Target, a DUF302 domain-containing protein from unclassified Flavobacteriales: MYYIEKNVNMPIEKADEKVREALKEVGFGIITEIDMQATLKKKIDKDIKPYKILGACNPNFAYQAIQEEEKIGIMLPCNVPLIDNGDGTTNVAVMNPVTALSIVGNDKIIPFAEEVKVLLEKALNSL

Starting binder, a nanobody: QVQLVESGGGLVQAGGSLRLSCTASGRTSSLYIVAWFRQAPGKERDRVSAINLKTDVTWYHDSVKGRFTISRDNAKNTVYLQMNSLKPEDTAVYYCAASTANFAVLEEIYDYWGQGTQVTVSS

The two are predicted to dock like this:
Amino acid sequence: MYYIEKNVNMPIEKADEKVREALKEVGFGIITEIDMQATLKKKIDKDIKPYKILGACNPNFAYQAIQEEEKIGIMLPCNVPLIDNGDGTTNVAVMNPVTALSIVGNDKIIPFAEEVKVLLEKALNSL
Amino acid sequence: QVQLVESGGGLVQAGGSLRLSCTASGRTSSLYIVAWFRQAPGKERDRVSAINLKTDVTWYHDSVKGRFTISRDNAKNTVYLQMNSLKPEDTAVYYCAASTANFAVLEEIYDYWGQGTQVTVSS
Repeated sequence: MYYIEKNVNMPIEKADEKVREALKEVGFGIITEIDMQATLKKKIDKDIKPYKILGACNPNFAYQAIQEEEKIGIMLPCNVPLIDNGDGTTNVAVMNPVTALSIVGNDKIIPFAEEVKVLLEKALNSL
Repeated sequence: QVQLVESGGGLVQAGGSLRLSCTASGRTSSLYIVAWFRQAPGKERDRVSAINLKTDVTWYHDSVKGRFTISRDNAKNTVYLQMNSLKPEDTAVYYCAASTANFAVLEEIYDYWGQGTQVTVSS
């Protein structure tokens, strides 16, 4: 599975706050975000449920990964969709780095992917 | 200014066990990651295990998974590498290394290094 996920018993605005805190505790800051609901409404006049994408970055990981695979930026930052389930709960998902980065075909990236996955799981489990 | 001192190396028969210790002194509160590296004669130095001192997340190279365990004792500022089911290919100089970075895979990210301790596994 290319993602790991958790459903949290709170609305998306609260989940956003908690996710940022959890990621910070494991060394990931949010460097970008996309409000997909607003974007699709603005650009093509289509309605979807609340859907936000957070871009999480650990700069020490990013620096080292770029040294080993220059074009790894195609796979960065670690995107974290927040999706309103419509019942007062929120789905929080994040890339599974081991699965997703395996397509890079560079064995030197494997230890990076393994360690990031453990950190992201720890963050999700703390929610 | 951090100093790292390894101990616990030696000669052991294949299938045996050793426990390496890495004791840190000086400004140790800035340390985030401690890792064990090893270098066999004529080979590059490789990272075999690591522990994040803030999150307790650990990592193991595939060649040692299930046989080696990294752990720490905060009261003693010491990190251990328990090495079980040792094989002749585990023969190497083992180094303790530490970093103030919160993610440290590449050798160049480790700011502090011990002098190394020899582990020899006889067949």

The site is mostly helical. Target F61, F112, V116 and L119 form a hydrophobic patch, with polar N58, N60, Q64, Q67 and E68 along one side and E114, E115 and K122 along another. Numbering is sequential along each chain, rather than by an antibody scheme. All structures and binding effects here are inferred by computation, not observed.

The binder's CDR3 puts F103 on that patch, while N102 hydrogen-bonds to target N58 and N60, and the backbones of F103, V105 and L106 hydrogen-bond to target Q64. CDR2 adds packing through T55, V57 and W59. Framework R47 and K65 form salt bridges with target E115 and E114, respectively. This design is the initial running best.

T55→R probably leaves the binder holding the target less tightly. T55 packs against target K122, and the mutant has no reliable pose to inspect. A reasonable inference is that a long, positive side chain makes a poor neighbor for lysine. T55 stays.

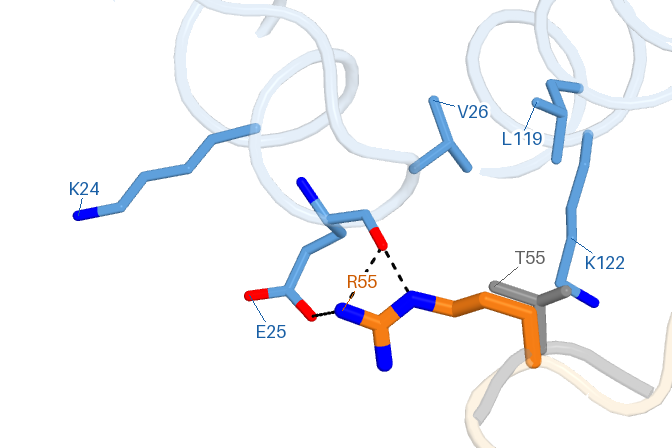
T55→R near target V26, L119 and K122, with the old side chain gray, the new one orange and target residues blue. Each close-up shows one of several predicted models, with close polar atoms joined by dashes; the description keeps to bonds found in a majority of the models.

The predicted effect of A101→G on affinity is detrimental. Alanine only grazes target N60, so there is little contact to lose, yet the mutant cannot be placed with confidence. Glycine may loosen the backbone just ahead of N102 and F103. The substitution is dropped.

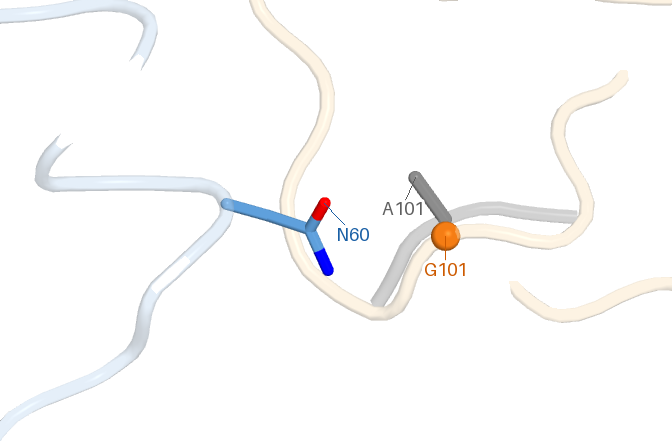
A101→G beside target N60.

Three changes are made to the binder: V105→S, L106→T and I109→F. The computed outcome is a decline in binding. V105 and L106 both cover target F112, and I109 rests on Y63 and Q64. The new pose is uncertain. Small hydroxyl side chains would plausibly cover an aromatic ring less well, but the three effects cannot be separated, and none is kept.

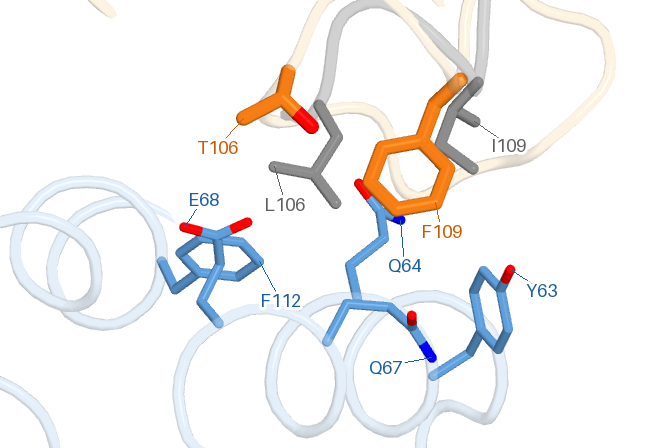
L106→T and I109→F, laid onto the earlier design's pose, near target Y63, Q64, E68 and F112.

Basically, T55→R, V57→R and I109→V together push predicted binding downward. V57 had packed on target V118 and L119, so arginine brings charge to a greasy spot close to K122. No dependable pose emerges. Since T55→R is unfavorable alone, this mutant says little about its companions, and the starting design stands.

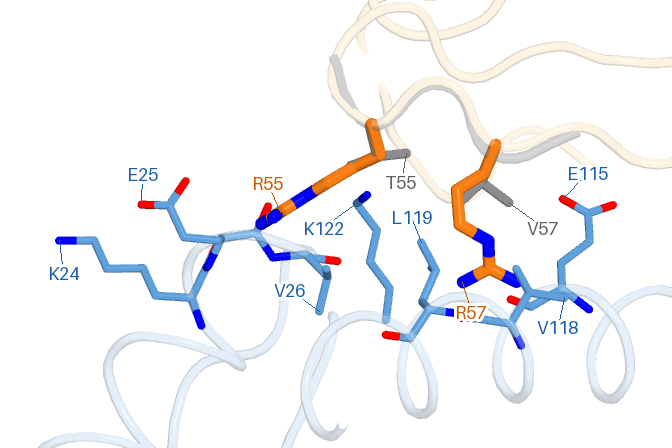
T55→R and V57→R, laid onto the earlier design's pose, near target V118, L119 and K122.

With E108→R in place, modelled binding is stronger than for the running best. Glutamate only brushes target Y63, whereas arginine packs against Q67 and hydrogen-bonds to it. Binder V105 also picks up target P111. Arginine's reach and hydrogen-bond donors seem to suit this polar edge, and the mutant becomes the running best.

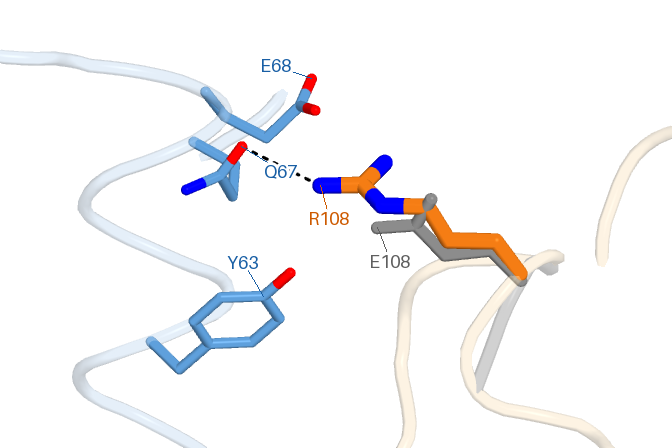
E108→R with target Y63, Q67 and E68.

When F103→W is introduced, the complex is predicted to be far weaker. Phenylalanine packs against target N60, F61, F112, E115, V116 and L119, and with tryptophan there is no convincing pose. The likely reading is that the pocket is shaped closely around a phenyl ring, so being aromatic is not enough. F103 stays.

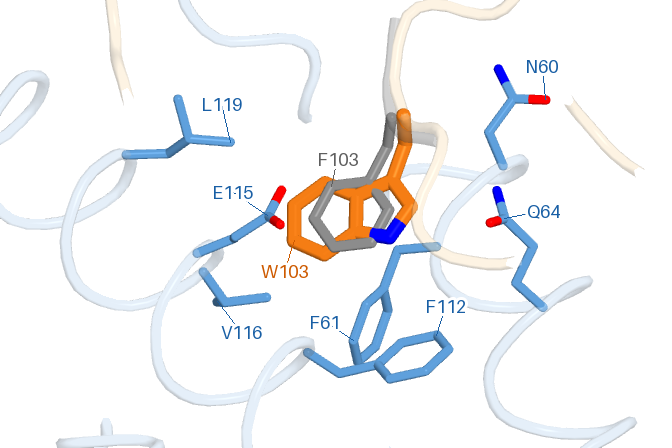
F103→W among target F61, F112, V116 and L119.

N102→Y probably leaves the binder gripping much less tightly. Asparagine's compact amide can both donate and accept hydrogen bonds, which suits target N58 and N60. The tyrosine mutant's placement is unresolved, but its bulky ring presumably cannot reproduce that short-range pairing. N102 is retained.

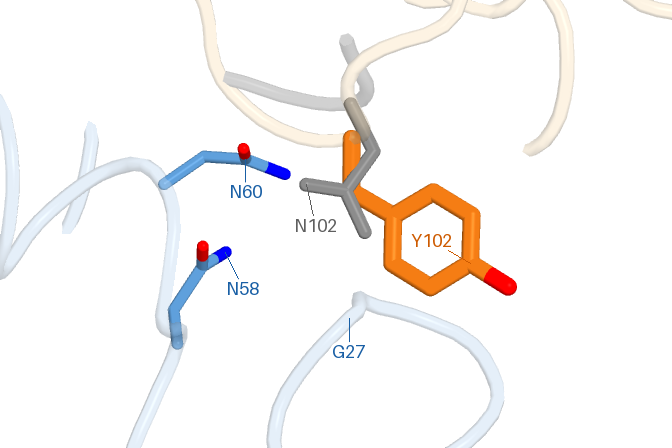
N102→Y near target G27, N58 and N60.

The expected effect of T55→I, F103→L and V105→G on affinity is strongly detrimental. Leucine lacks the flat ring that fills the hydrophobic patch, and glycine removes the side chain lying on target P111 and F112. Either could explain it. Without a trustworthy pose, isoleucine's effect beside target K122 is unknown. All three are discarded.

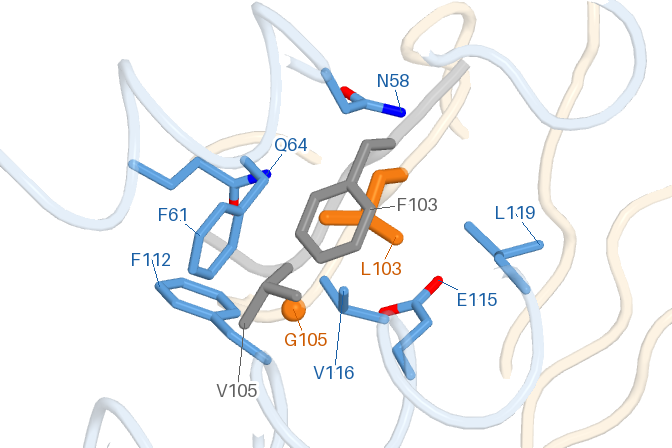
F103→L and V105→G near target F61, Q64, F112 and L119.

The binder next receives A101→S, F103→V and L106→Y. The predicted outcome is a steep decline in binding. A101 had been resting on target N60, and L106 on Q64, E68 and F112. No firm pose replaces those contacts. Valine is probably too short to span the F103 pocket, though the other substitutions may contribute. The running best is unchanged.

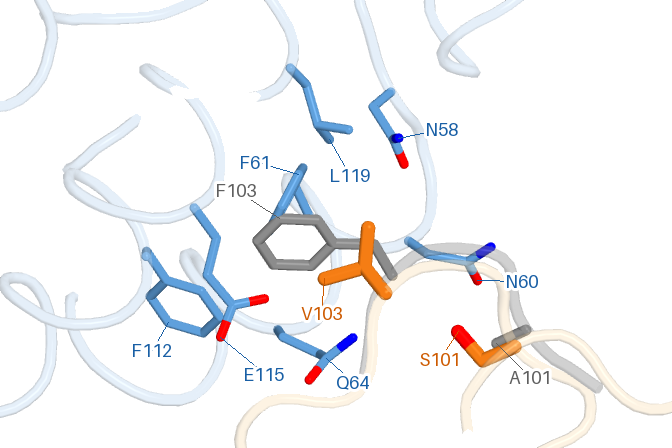
F103→V and A101→S near target N58, N60, F61 and F112.

F103→V, A104→Q and L106→T push computed binding sharply downward. A104 has only glancing contact with target Q64, while the other two positions do substantial packing and both shrink here. The binding mode is again unclear. F103→V is the common suspect in this mutant and the previous one, although neither isolates it. Nothing carries forward.

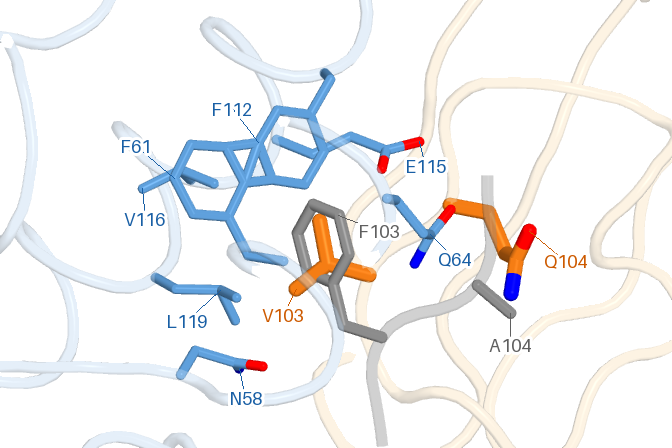
F103→V and A104→Q near target F61, Q64, F112 and V116.

With F103→Y, A104→H and V105→L in place, predicted binding is far weaker than for the running best. Tyrosine would bring a hydroxyl into largely nonpolar surroundings, and three consecutive residues grow where the loop meets target Q64. Crowding is plausible, but there is no secure pose to confirm it. The set is dropped.

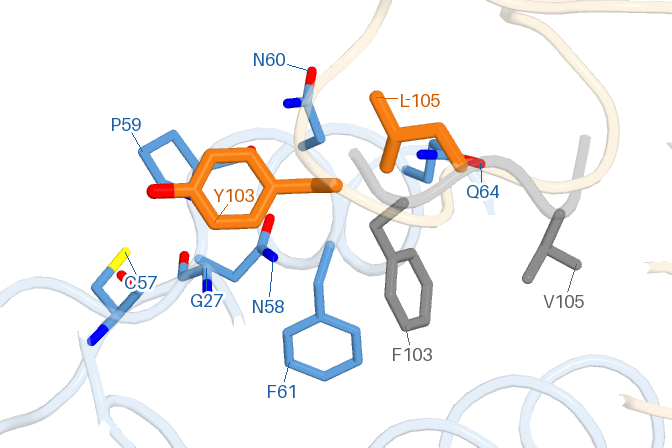
F103→Y and V105→L, laid onto the earlier design's pose, near target N58, N60, F61 and Q64.

When A104→S, L106→I and I109→F are introduced, the modelled complex is weaker. S104 still just skims target Q64. I106 keeps E68 and F112 but loses both its packing on Q64 and its backbone hydrogen bond to it. F109 adds target Q67, binder V57 reaches K122, and binder R108 gains a salt bridge with E68. Those gains apparently fail to offset the looser hold on Q64, so none of the substitutions stays.

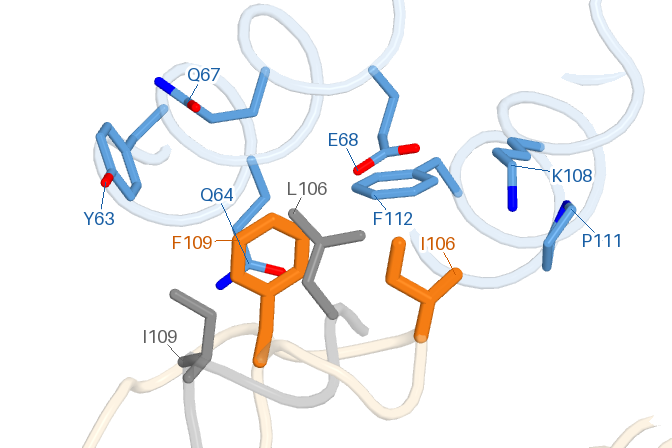
L106→I and I109→F with target Y63, Q64, Q67, E68 and F112.

T55→V, A101→V and L106→R probably leave the binder holding the target more tightly. V55, similar in shape to threonine but nonpolar, adds packing on target V26 and a backbone hydrogen bond to K122. V101 still rests on N60. R106 preserves leucine's contacts, including the backbone bond to Q64, and adds a salt bridge with E68 plus packing and a hydrogen bond with Q67. Meanwhile, binder R108 loses its own bond to Q67.

Arginine seems to suit position 106 because its stem can lie on target F112 while its tip reaches the polar rim. The credit cannot be divided among the three, and all enter the new running best.

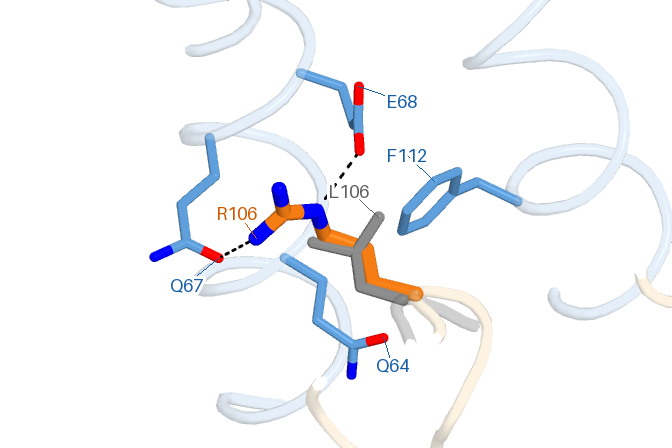
L106→R with target Q64, Q67, E68 and F112.

The predicted effect of Y32→D, R108→E and I109→V on affinity is beneficial. Neither position 32, in CDR1, nor position 108 has a steady target contact before or after. V109 keeps target Q64 but gives up Y63, and binder R106 loses its hydrogen bond to Q67. The contacts don't explain the gain. Restoring E108 may be tolerated because R106 now serves that edge of the site. This mutant becomes the running best.

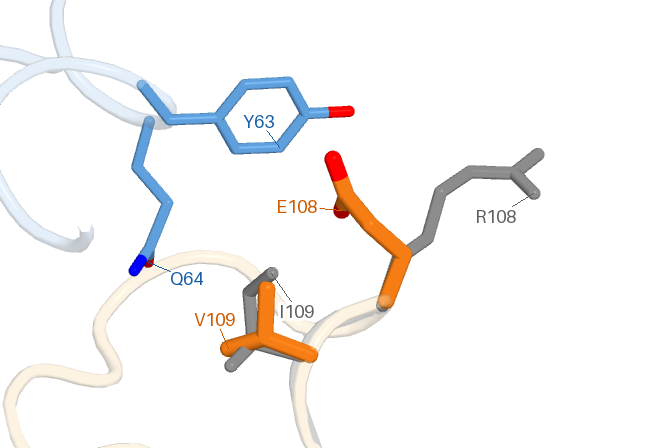
I109→V and R108→E near target Y63 and Q64.

Three substitutions go into the binder: V101→L, F103→E and V105→I. The computed outcome is a large decline in binding. L101 still packs on target N60, and I105 adds E115 to valine's contacts. E103 keeps the backbone bond to Q64, but loses F112, V116 and L119 and puts a negative charge next to target E115. Lost hydrophobic packing plus repulsion is the likeliest cause. The set is rejected.

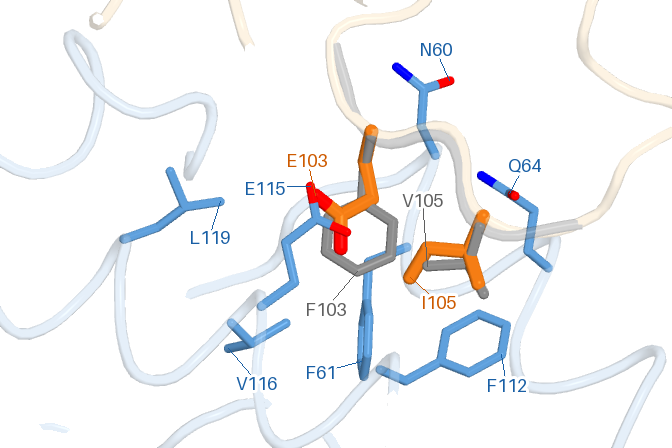
F103→E and V105→I with target F61, F112, E115, V116 and L119.

The best design overall carries Y32→D, T55→V, A101→V, L106→R and I109→V, with position 108 back at its original glutamate. It has a confidently modelled interface and is predicted to bind far better than the start.

Final sequence: QVQLVESGGGLVQAGGSLRLSCTASGRTSSLDIVAWFRQAPGKERDRVSAINLKVDVTWYHDSVKGRFTISRDNAKNTVYLQMNSLKPEDTAVYYCAASTVNFAVREEVYDYWGQGTQVTVSS

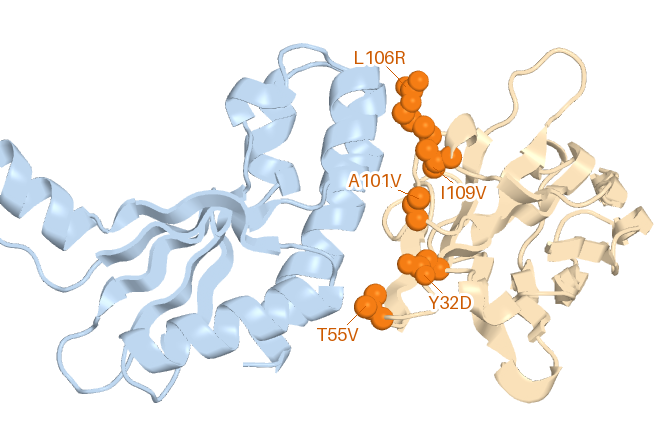
The whole final complex, with the target pale blue, the binder pale orange and side chains that differ from the start as orange spheres.

For this target, the predictions favor phenylalanine at binder 103 on the F61/F112/V116/L119 patch, asparagine at 102 facing N58 and N60, and a loop that keeps backbone hydrogen bonds to Q64 from 103, 105 and 106. Around that core, they favor compact hydrophobic residues at 55, 57, 101, 105 and 109, and arginine at 106 reaching target E68, although those preferences come from combined substitutions. Binder W59, R47 and K65 hold target E114 and E115 in both the starting and final models, but are never varied.

They argue against arginine at 55 beside target K122, glycine at 101, a bulky ring at 102, and changes that loosen the hold on Q64. Above all, they favor leaving F103 alone: every mutant replacing it, whether with a larger, smaller or charged side chain, is predicted to bind far worse.